# Substitutions in an antibody Fv against a probable UPF0122 protein

The target was a probable UPF0122 protein from Mollicutes.

Target sequence: MKLKNNLLEKTLELSELFKIYKELLTDKQKQYFELYIDEDLSLSEIADEFNISKTAVYDSISKTSKLLFSLETKLHLKQKQDLLISLINKIETNQIDEKQFIKSLKEVIWWKY

Starting Fv, numbered sequentially along each chain: VH: QVQLVQSGAEVKKPGASVKVSCKASGYTFDTYQDHWVRQAPGQGLEWMGRIFHKGGLIKYAPRLQDRVTMTRDTSTSTVYMELSSLRSEDTAVYYCARIYVSVRLYMEVWGQGTTVTVSS VL: DVVMTQSPLSLPVTLGQPASISCKSSQSLLDDRGNYRLNWFQQRPGQSPRRLIYKASNRDSGVPDRFSGSGSGTDFTLKISRVEAEDVGVYYCMQHISYPSTFGQGTRLEIK

Co-folded model of the target and the binder:
Amino acid sequence: MKLKNNLLEKTLELSELFKIYKELLTDKQKQYFELYIDEDLSLSEIADEFNISKTAVYDSISKTSKLLFSLETKLHLKQKQDLLISLINKIETNQIDEKQFIKSLKEVIWWKY
Amino acid sequence: QVQLVQSGAEVKKPGASVKVSCKASGYTFDTYQDHWVRQAPGQGLEWMGRIFHKGGLIKYAPRLQDRVTMTRDTSTSTVYMELSSLRSEDTAVYYCARIYVSVRLYMEVWGQGTTVTVSS
Amino acid sequence: DVVMTQSPLSLPVTLGQPASISCKSSQSLLDDRGNYRLNWFQQRPGQSPRRLIYKASNRDSGVPDRFSGSGSGTDFTLKISRVEAEDVGVYYCMQHISYPSTFGQGTRLEIK
């Protein structure tokens, strides 16, 4: 439920989505987005790095941000990963038994889109 | 815990080159930037350039760009700064600094400095 | 290049008293995210620099809370609420809004 708020200010969520979906991006989308989200460069710094307009950088990063949120809304890969991590923790700390673990794991595997 | 260990002091003649190494030890993250900063005796700090770990993009200070070269050896976790055509005004302590940029971790580590003396 | 001007350049302070260092830039340090691209560094005698404050007001890990940064636009301030003996050294502001990154001249903090 945290998708599509302030796209340029959602750095943590965007960084996690980028790690999951980056291979679906073009090389330029990856390059600009990585500098912006992972390296914390400003739009002006990225524009200077590649000798292009700040507007062109903003447009690319904005489009990439929207694509990343759209991919998660449709594919739920981060949501599934978070659930799997939680389930592993619960079984390792005896918060659930084997039957509950298997049932919950099946719900992740056969995700209803 | 990350430490940056730099190579030892150098004495050089004008016109020579110097190559300073900076080796990272301890646990490291996969996203970081290495910067070089120098400080002439009794003077302030001067930024020389930086290299990104991912992608290897380099930016040099315009004043030094004709004489400075930054390289890295990822197999030894070492970054290098080479300054050519040395002049007496290049006498300084040379520092490497590593910036770890992460949404959960945003920290900066400095090497101990390498004194380079350029004298006739 | 962006010029960073610090004042004062020499700052004698009585132990336990507050200290304040000004840093002014020749252009705005505001980035596209609403952050000010301004860092503060401390260099104790004989030591490497250490970052104290990033993005104008965020303390780095392990920095005592007596250090605080503030400011906006082109005017920035580093404050030490109660100066301790270990705070002796030179303090630098630095911008990283544009290349090359540039430092202020430094402010030497000394105990009276």
């Amino acid at each position: 439920m945290k998708l599509k708020n302030n796209l340029l200010e959602k750095t943590l969520e965007l960084s996690e989505l980028f790690k999951i979906y980056k291979e679906l991006l073009t090389d330029k989308q990856k390059q600009y987005f990585e500098l912006y989200i992972d390296e914390d460069l400003s739009l002006s710094e990225i524009a200077d790095e590649f000798n292009i307009s700040k507007t062109a950088v903003y447009d690319s990063i904005s489009k990439t941000s929207k694509l990343l949120f759209s991919l998660e809304t449709k594919l739920h890969l981060k949501q599934k990963q978070d659930l799997l991590i939680s389930l592993i923790n619960k079984i390792e700390t005896n918060q659930i038994d084997e039957k509950q673990f298997i049932k919950s794991l099946k719900e992740v595997i056969w995700w209803k889109y | 815990q990350v430490q940056l260990v730099q190579s030892g002091a150098e004495v050089k003649k004008p016109g020579a080159s110097v190559k300073v190494s900076c080796k990272a030890s301890g646990y490291t993250f996969d996203t970081y930037q290495d910067h070089w900063v120098r400080q002439a005796p009794g003077q302030g700090l001067e930024w020389m350039g930086r290299i990104f770990h991912k992608g290897g993009l380099i930016k040099y200070a315009p004043r030094l760009q004709d004489r400075v070269t930054m390289t890295r050896d990822t197999s030894t976790s070492t970054v290098y700064m080479e300054l050519s055509s040395l002049r007496s005004e290049d006498t300084a302590v040379y520092y490497c600094a590593r910036i770890y940029v992460s949404v959960r971790l945003y920290m900066e580590v400095w090497g101990q400095g390498t004194t380079v003396t350029v004298s006739s | 290049d962006v010029v960073m001007t610090q004042s004062p350049l020499s700052l004698p302070v009585t132990l336990g008293q507050p200290a304040s260092i000004s840093c002014k830039s020749s252009q705005s340090l505001l980035d596209d995210r609403g952050n000010y691209r301004l860092n503060w560094f401390q260099q104790r005698p004989g030591q490497s620099p250490r970052r104290l404050i990033y993005k104008a007001s965020n303390r780095d890990s392990g920095v005592p809370d007596r250090f605080s940064g503030s400011g906006s636009g082109t005017d920035f301030t580093l404050k030490i609420s109660r100066v301790e003996a270990e705070d002796v050294g030179v303090y630098y502001c630095m911008q990283h809004i544009s290349y090359p990154s540039t430092f202020g001249q430094g402010t030497r903090l000394e105990i009276k």

All structures and binding outcomes here were computed predictions, not measurements.

## 1. Heavy Y32K + V101H

The bottom line on heavy Y32K + V101H was no predicted change in binding. In CDR-H3, heavy Val101 had rested against target Glu39 and Asp40. Histidine kept the Asp40 contact and hydrogen-bonded to the backbone of target Asp38, perhaps an even trade. Heavy position 32 only grazed the target with either side chain. The starting design remained the baseline.

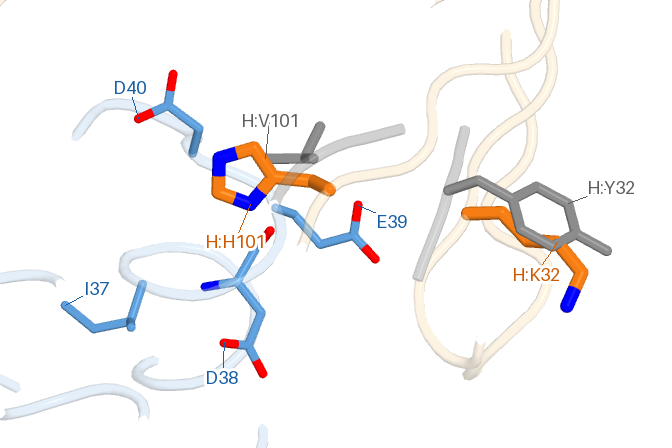
Heavy V101H and Y32K near target Ile37 to Asp40, with old side chains gray, new ones orange and target residues blue. Throughout, dashed lines are the polar contacts of just the one model drawn; some don't hold up in repeat predictions, and the text doesn't count them.

## 2. Light R37Y

When light R37Y was applied, predicted binding stayed about the same. In CDR-L1, tyrosine gave up arginine's salt bridge to target Glu45 but kept the hydrogen bond to the target's Asp40 backbone. It added bonding to that residue's side chain and broader packing along the loop, which may have offset the lost charge pair. The baseline stood.

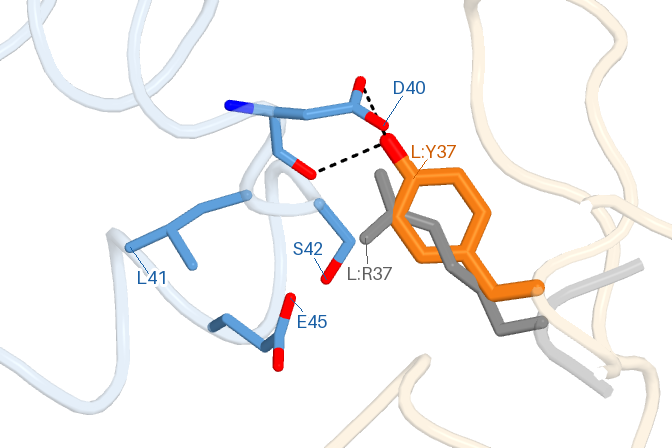
Light R37Y beside target Asp40, Leu41, Ser42 and Glu45.

## 3. Heavy Q33L + light R37H

In the presence of heavy Q33L + light R37H, modelled binding appeared diminished. Heavy Gln33 had hydrogen-bonded to both the backbone and side chain of target Glu39, which leucine's hydrocarbon side chain cannot do. Light His37 merely leaned on target Asp40, without arginine's backbone bond or salt bridge, and the binder shifted. Either polar loss could have been responsible, and neither substitution was kept.

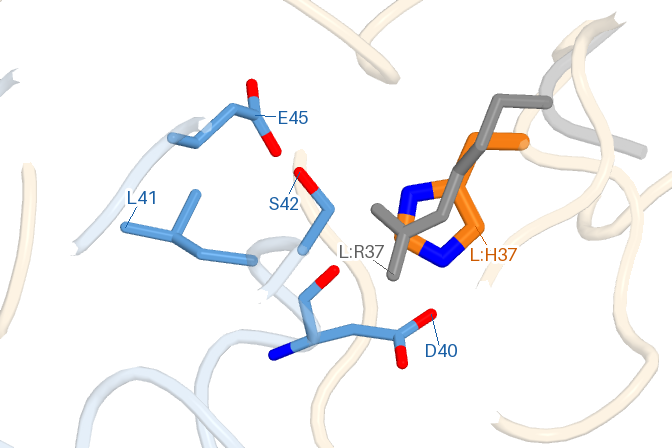
Light R37H beside target Asp40, Leu41, Ser42 and Glu45.

## 4. Heavy G55Q + light R33L

The binder was altered by heavy G55Q + light R33L, and its predicted grip tightened. In CDR-H2, heavy Gly55 had made no lasting contact, whereas glutamine reached target Leu35 and Glu39. Light Leu33 lay against target Leu8 and Tyr36, giving up arginine's backbone hydrogen bonds and its salt bridge to target Asp40. New packing may have outweighed those losses, but neither substitution could be credited alone. This variant became the baseline.

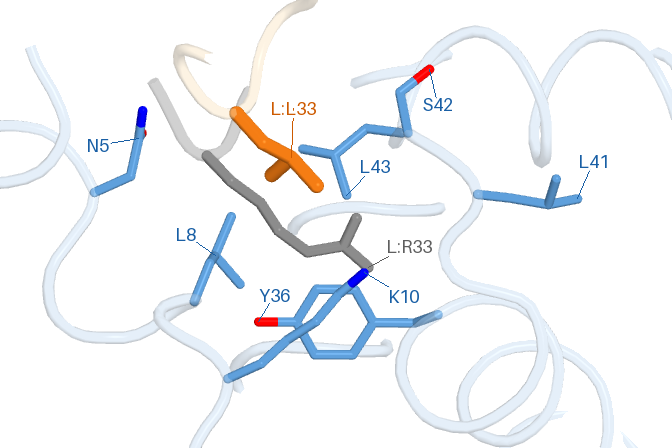
Light R33L among target Leu8, Tyr36, Leu41 and Leu43.

## 5. Light D32K + L33K

My read of the prediction for light D32K + L33K was a probable loss in affinity. Light Asp32 had hydrogen-bonded to target Leu43 and Ser44 and paired with target Lys54. Reversing its charge removed those bonds. Light Lys33 gained a salt bridge to target Asp40 and a bond to the target's Tyr36 backbone, apparently too little to compensate. The pair was dropped.

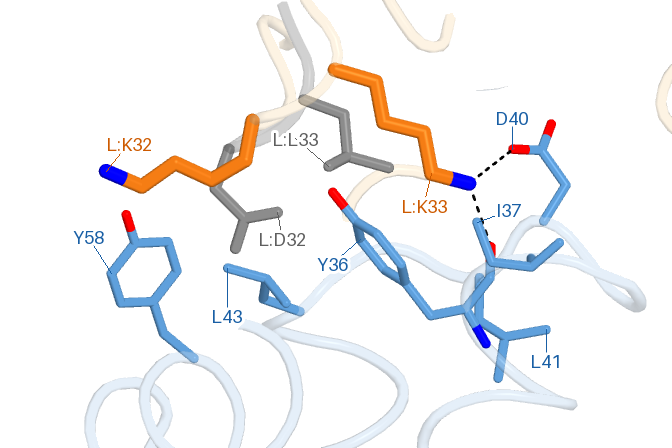
Light D32K and L33K near target Tyr36, Asp40, Leu43 and Tyr58, with the old binder laid onto the new pose.

## 6. Heavy K54Q + light R37Y

Bearing heavy K54Q + light R37Y, the binder was predicted to bind about as strongly as before. Heavy Gln54 escaped lysine's like-charge approach to target Lys22 but forfeited salt bridges to target Glu34 and Asp38. Light Tyr37 again exchanged a salt bridge for loop packing, and the binder moved. Gains and losses may have cancelled, and the baseline stayed.

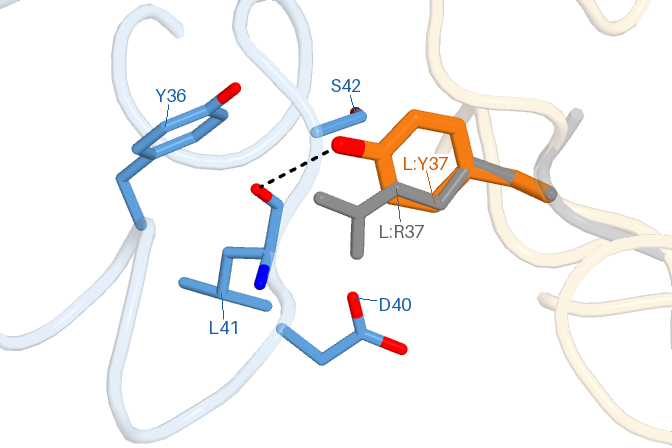
Light R37Y near target Tyr36 and Asp40 to Ser42, with the old binder superimposed on the new pose.

## 7. Heavy F52L

The verdict on heavy F52L was improved predicted binding. Phenylalanine had touched target Leu35, Glu39 and Leu41, and the smaller leucine gave up Leu35. The binder resettled, with heavy Gln55 gaining hydrogen bonds to target Glu34 and Glu39 while light Asp32 lost its bonds to the target backbone. Removing the ring may have let CDR-H2 sit more favorably. Heavy Leu52 joined the baseline.

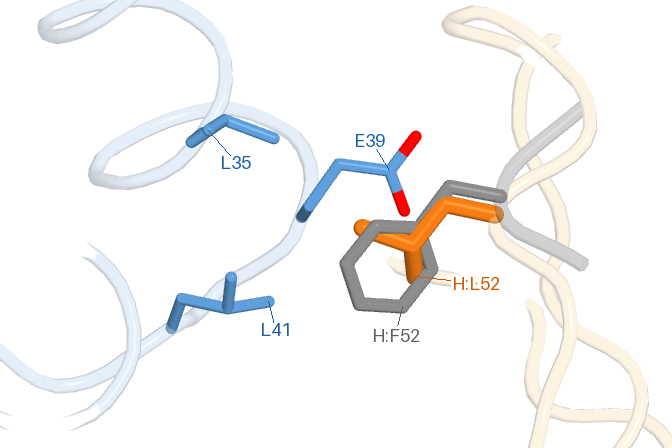
Heavy F52L beside target Leu35, Glu39 and Leu41.

## 8. Light I97T

When light I97T was introduced, binding was expected to persist essentially unchanged. This CDR-L3 position hydrogen-bonded to target Ser42 through its backbone, which threonine offered just as isoleucine had. The substitution was not retained.

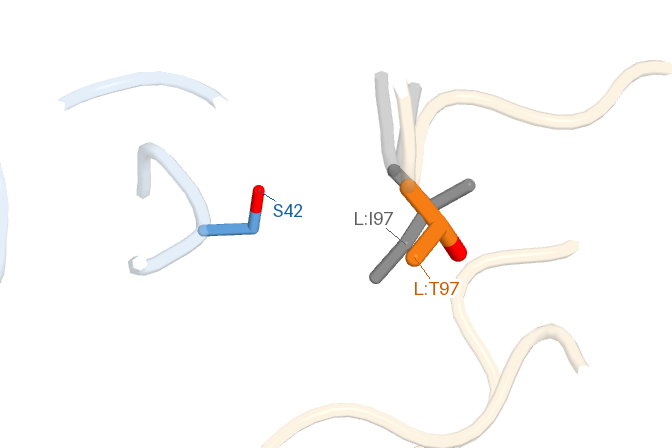
Light I97T beside target Ser42.

## 9. Light L33R + S101H

With light L33R + S101H present, computed binding appeared enhanced. Restoring light Arg33 exchanged some hydrophobic packing for a salt bridge to target Asp40 and hydrogen bonds to the backbones of target Tyr36 and Leu41. In CDR-L3, light His101 bonded to target Glu45, where the shorter serine had made no stable contact. Both suited this acidic surface, although their contributions were not separated. The pair entered the baseline.

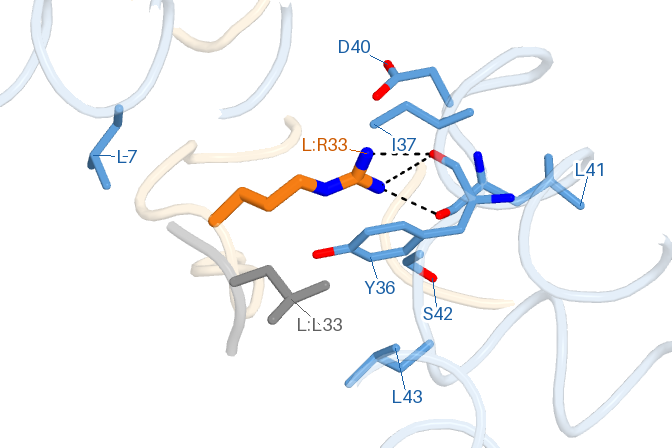
Light L33R among target Leu7, Tyr36, Asp40, Leu41 and Leu43.

## 10. Light I97L

Light I97L altered the binder but left its predicted grip much as it was. The backbone bond to target Ser42 survived again, suggesting that side-chain branching mattered little here. The baseline kept isoleucine.

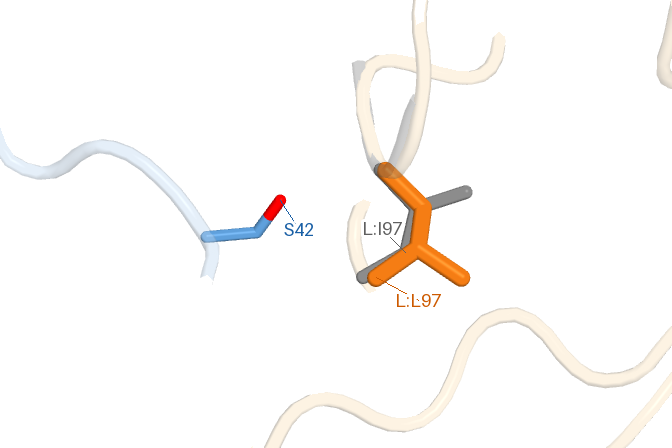
Light I97L beside target Ser42.

## 11. Heavy V103A

I read heavy V103A as making no real difference to predicted affinity. Valine had nestled against target Leu12, which alanine scarcely reached, so this hydrophobic contact probably contributed little. Valine stayed in the baseline.

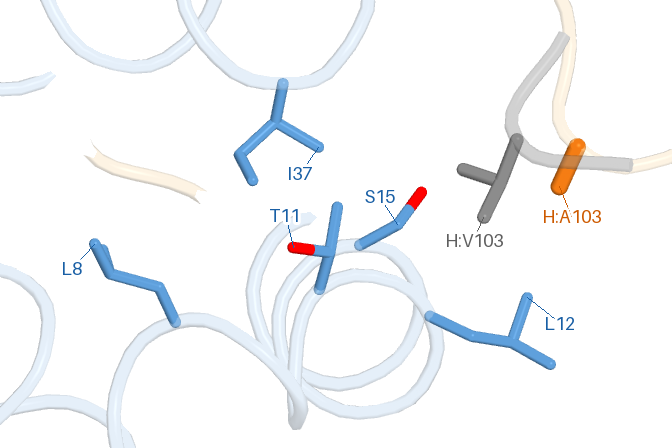
Heavy V103A near target Leu8, Thr11, Leu12 and Ser15.

## 12. Light R33K + Y99A

Carrying light R33K + Y99A, the binder was predicted to bind less strongly. Lysine preserved the salt bridge to target Asp40 but, lacking arginine's broad guanidinium group, lost the bond to the target's Leu41 backbone. Alanine removed light Tyr99's packing against target Glu45 and Asp48, and heavy Lys59 also lost contacts nearby. Either substitution could have caused the decline, and both were discarded.

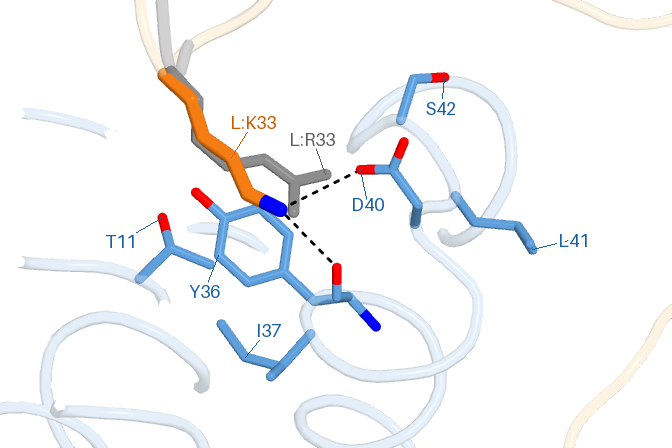
Light R33K near target Tyr36, Asp40 and Leu41.

## 13. Light S57N

The upshot of light S57N was that predicted binding was unaffected. In CDR-L2, serine had only brushed target Lys4, and asparagine made no persistent contact, so little seemed at stake. The baseline was unchanged.

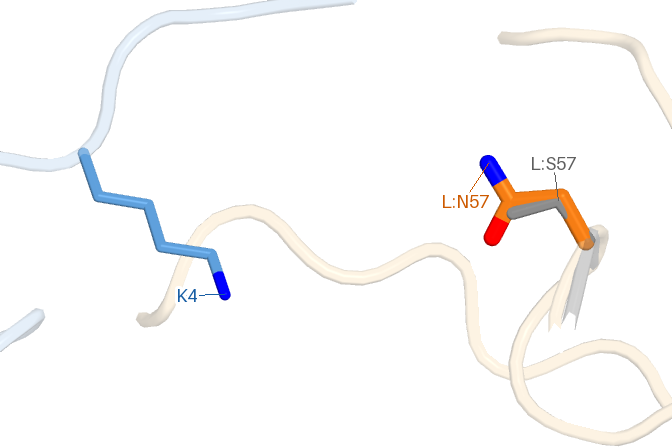
Light S57N near target Lys4.

## 14. Light R37G + I97V

When light R37G + I97V was applied, binding was expected to weaken. Glycine erased light Arg37's packing, its bond to the target backbone and its salt bridges to target Asp40 and Glu45. Light Val97 kept the bond to target Ser42. Given the earlier tolerance at that position, losing arginine was the likelier cause, though it was not tested alone. Neither substitution was adopted.

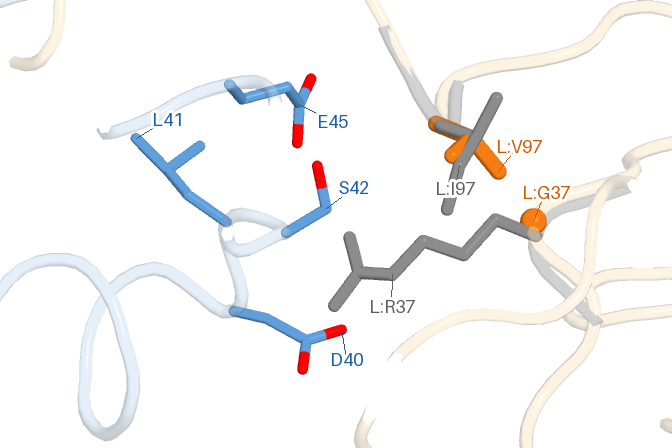
Light R37G and I97V beside target Asp40, Leu41, Ser42 and Glu45.

## 15. Heavy V103K

In the presence of heavy V103K, modelled binding appeared unaffected. Lysine still lay against target Leu12, plausibly through the hydrocarbon part of its side chain. As with alanine, the result suggested a permissive position, and the baseline kept valine.

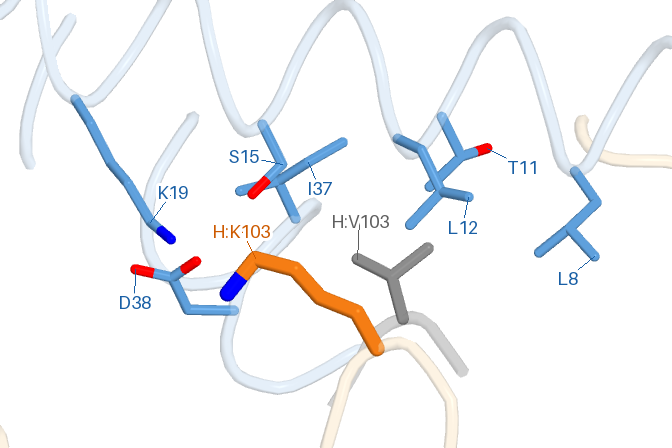
Heavy V103K near target Leu12, Ser15, Lys19 and Asp38.

## 16. Heavy R104G

The binder was modified by heavy R104G, and its computed grip stayed about the same. Neither arginine nor glycine consistently touched the target, which probably explained why so drastic a chemical change was tolerated. It was not carried forward.

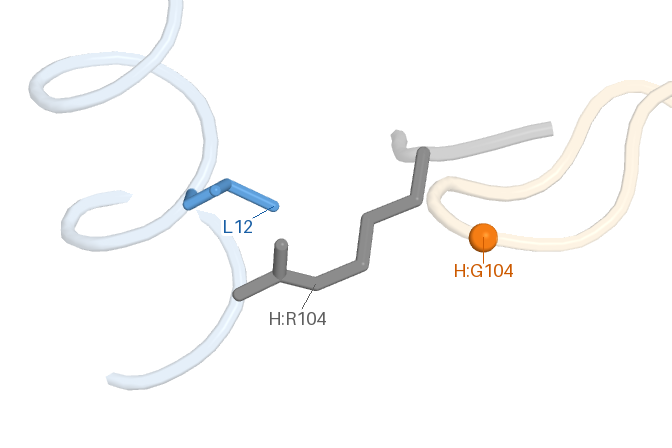
Heavy R104G near target Leu12.

## The best design and what the predictions favored

Variant 9 was the best overall, with predicted binding far better than the start. It carried heavy F52L + G55Q and light S101H, with light position 33 back at its original arginine.

Final sequence: VH: QVQLVQSGAEVKKPGASVKVSCKASGYTFDTYQDHWVRQAPGQGLEWMGRILHKQGLIKYAPRLQDRVTMTRDTSTSTVYMELSSLRSEDTAVYYCARIYVSVRLYMEVWGQGTTVTVSS VL: DVVMTQSPLSLPVTLGQPASISCKSSQSLLDDRGNYRLNWFQQRPGQSPRRLIYKASNRDSGVPDRFSGSGSGTDFTLKISRVEAEDVGVYYCMQHISYPHTFGQGTRLEIK

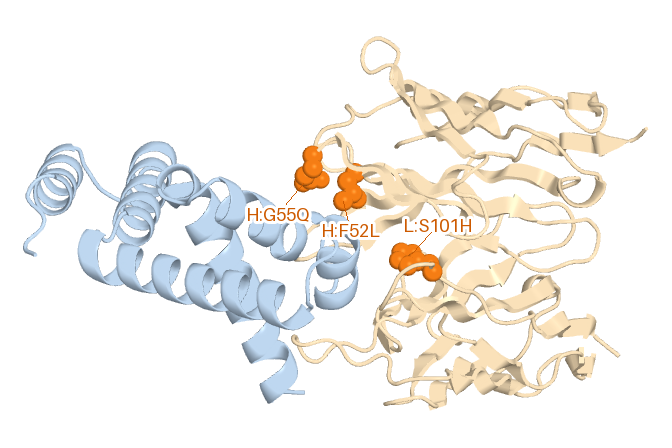
The whole final complex, with the target pale blue, the binder pale orange and side chains that differ from the start as orange spheres.

The predictions favored hydrogen-bond donors and positive charges around the target's acidic stretch from Glu34 to Glu49. On the heavy chain, that meant Gln33 and Gln55 bonding to target Glu39, with leucine preferred over phenylalanine at position 52. Heavy Arg50 and Lys59 paired with target Glu49 and Asp48, though neither was varied.

On the light chain, the favored design gripped the target's Asp40 loop with Arg33 and Arg37, bonded Asp32 to target Tyr36, and met target Glu45 with aromatic Tyr99 and hydrogen-bonding His101. Tyrosine served about as well as arginine at light position 37 in earlier baselines. Light positions 57 and 97 and heavy positions 103 and 104 tolerated the substitutions tried singly.

The predictions disfavored variants that put leucine at heavy position 33, reversed the charge of light Asp32, put lysine at light position 33, shortened light Arg37 to histidine or glycine, or removed the ring of light Tyr99. All of these came in pairs, so their individual costs remained uncertain.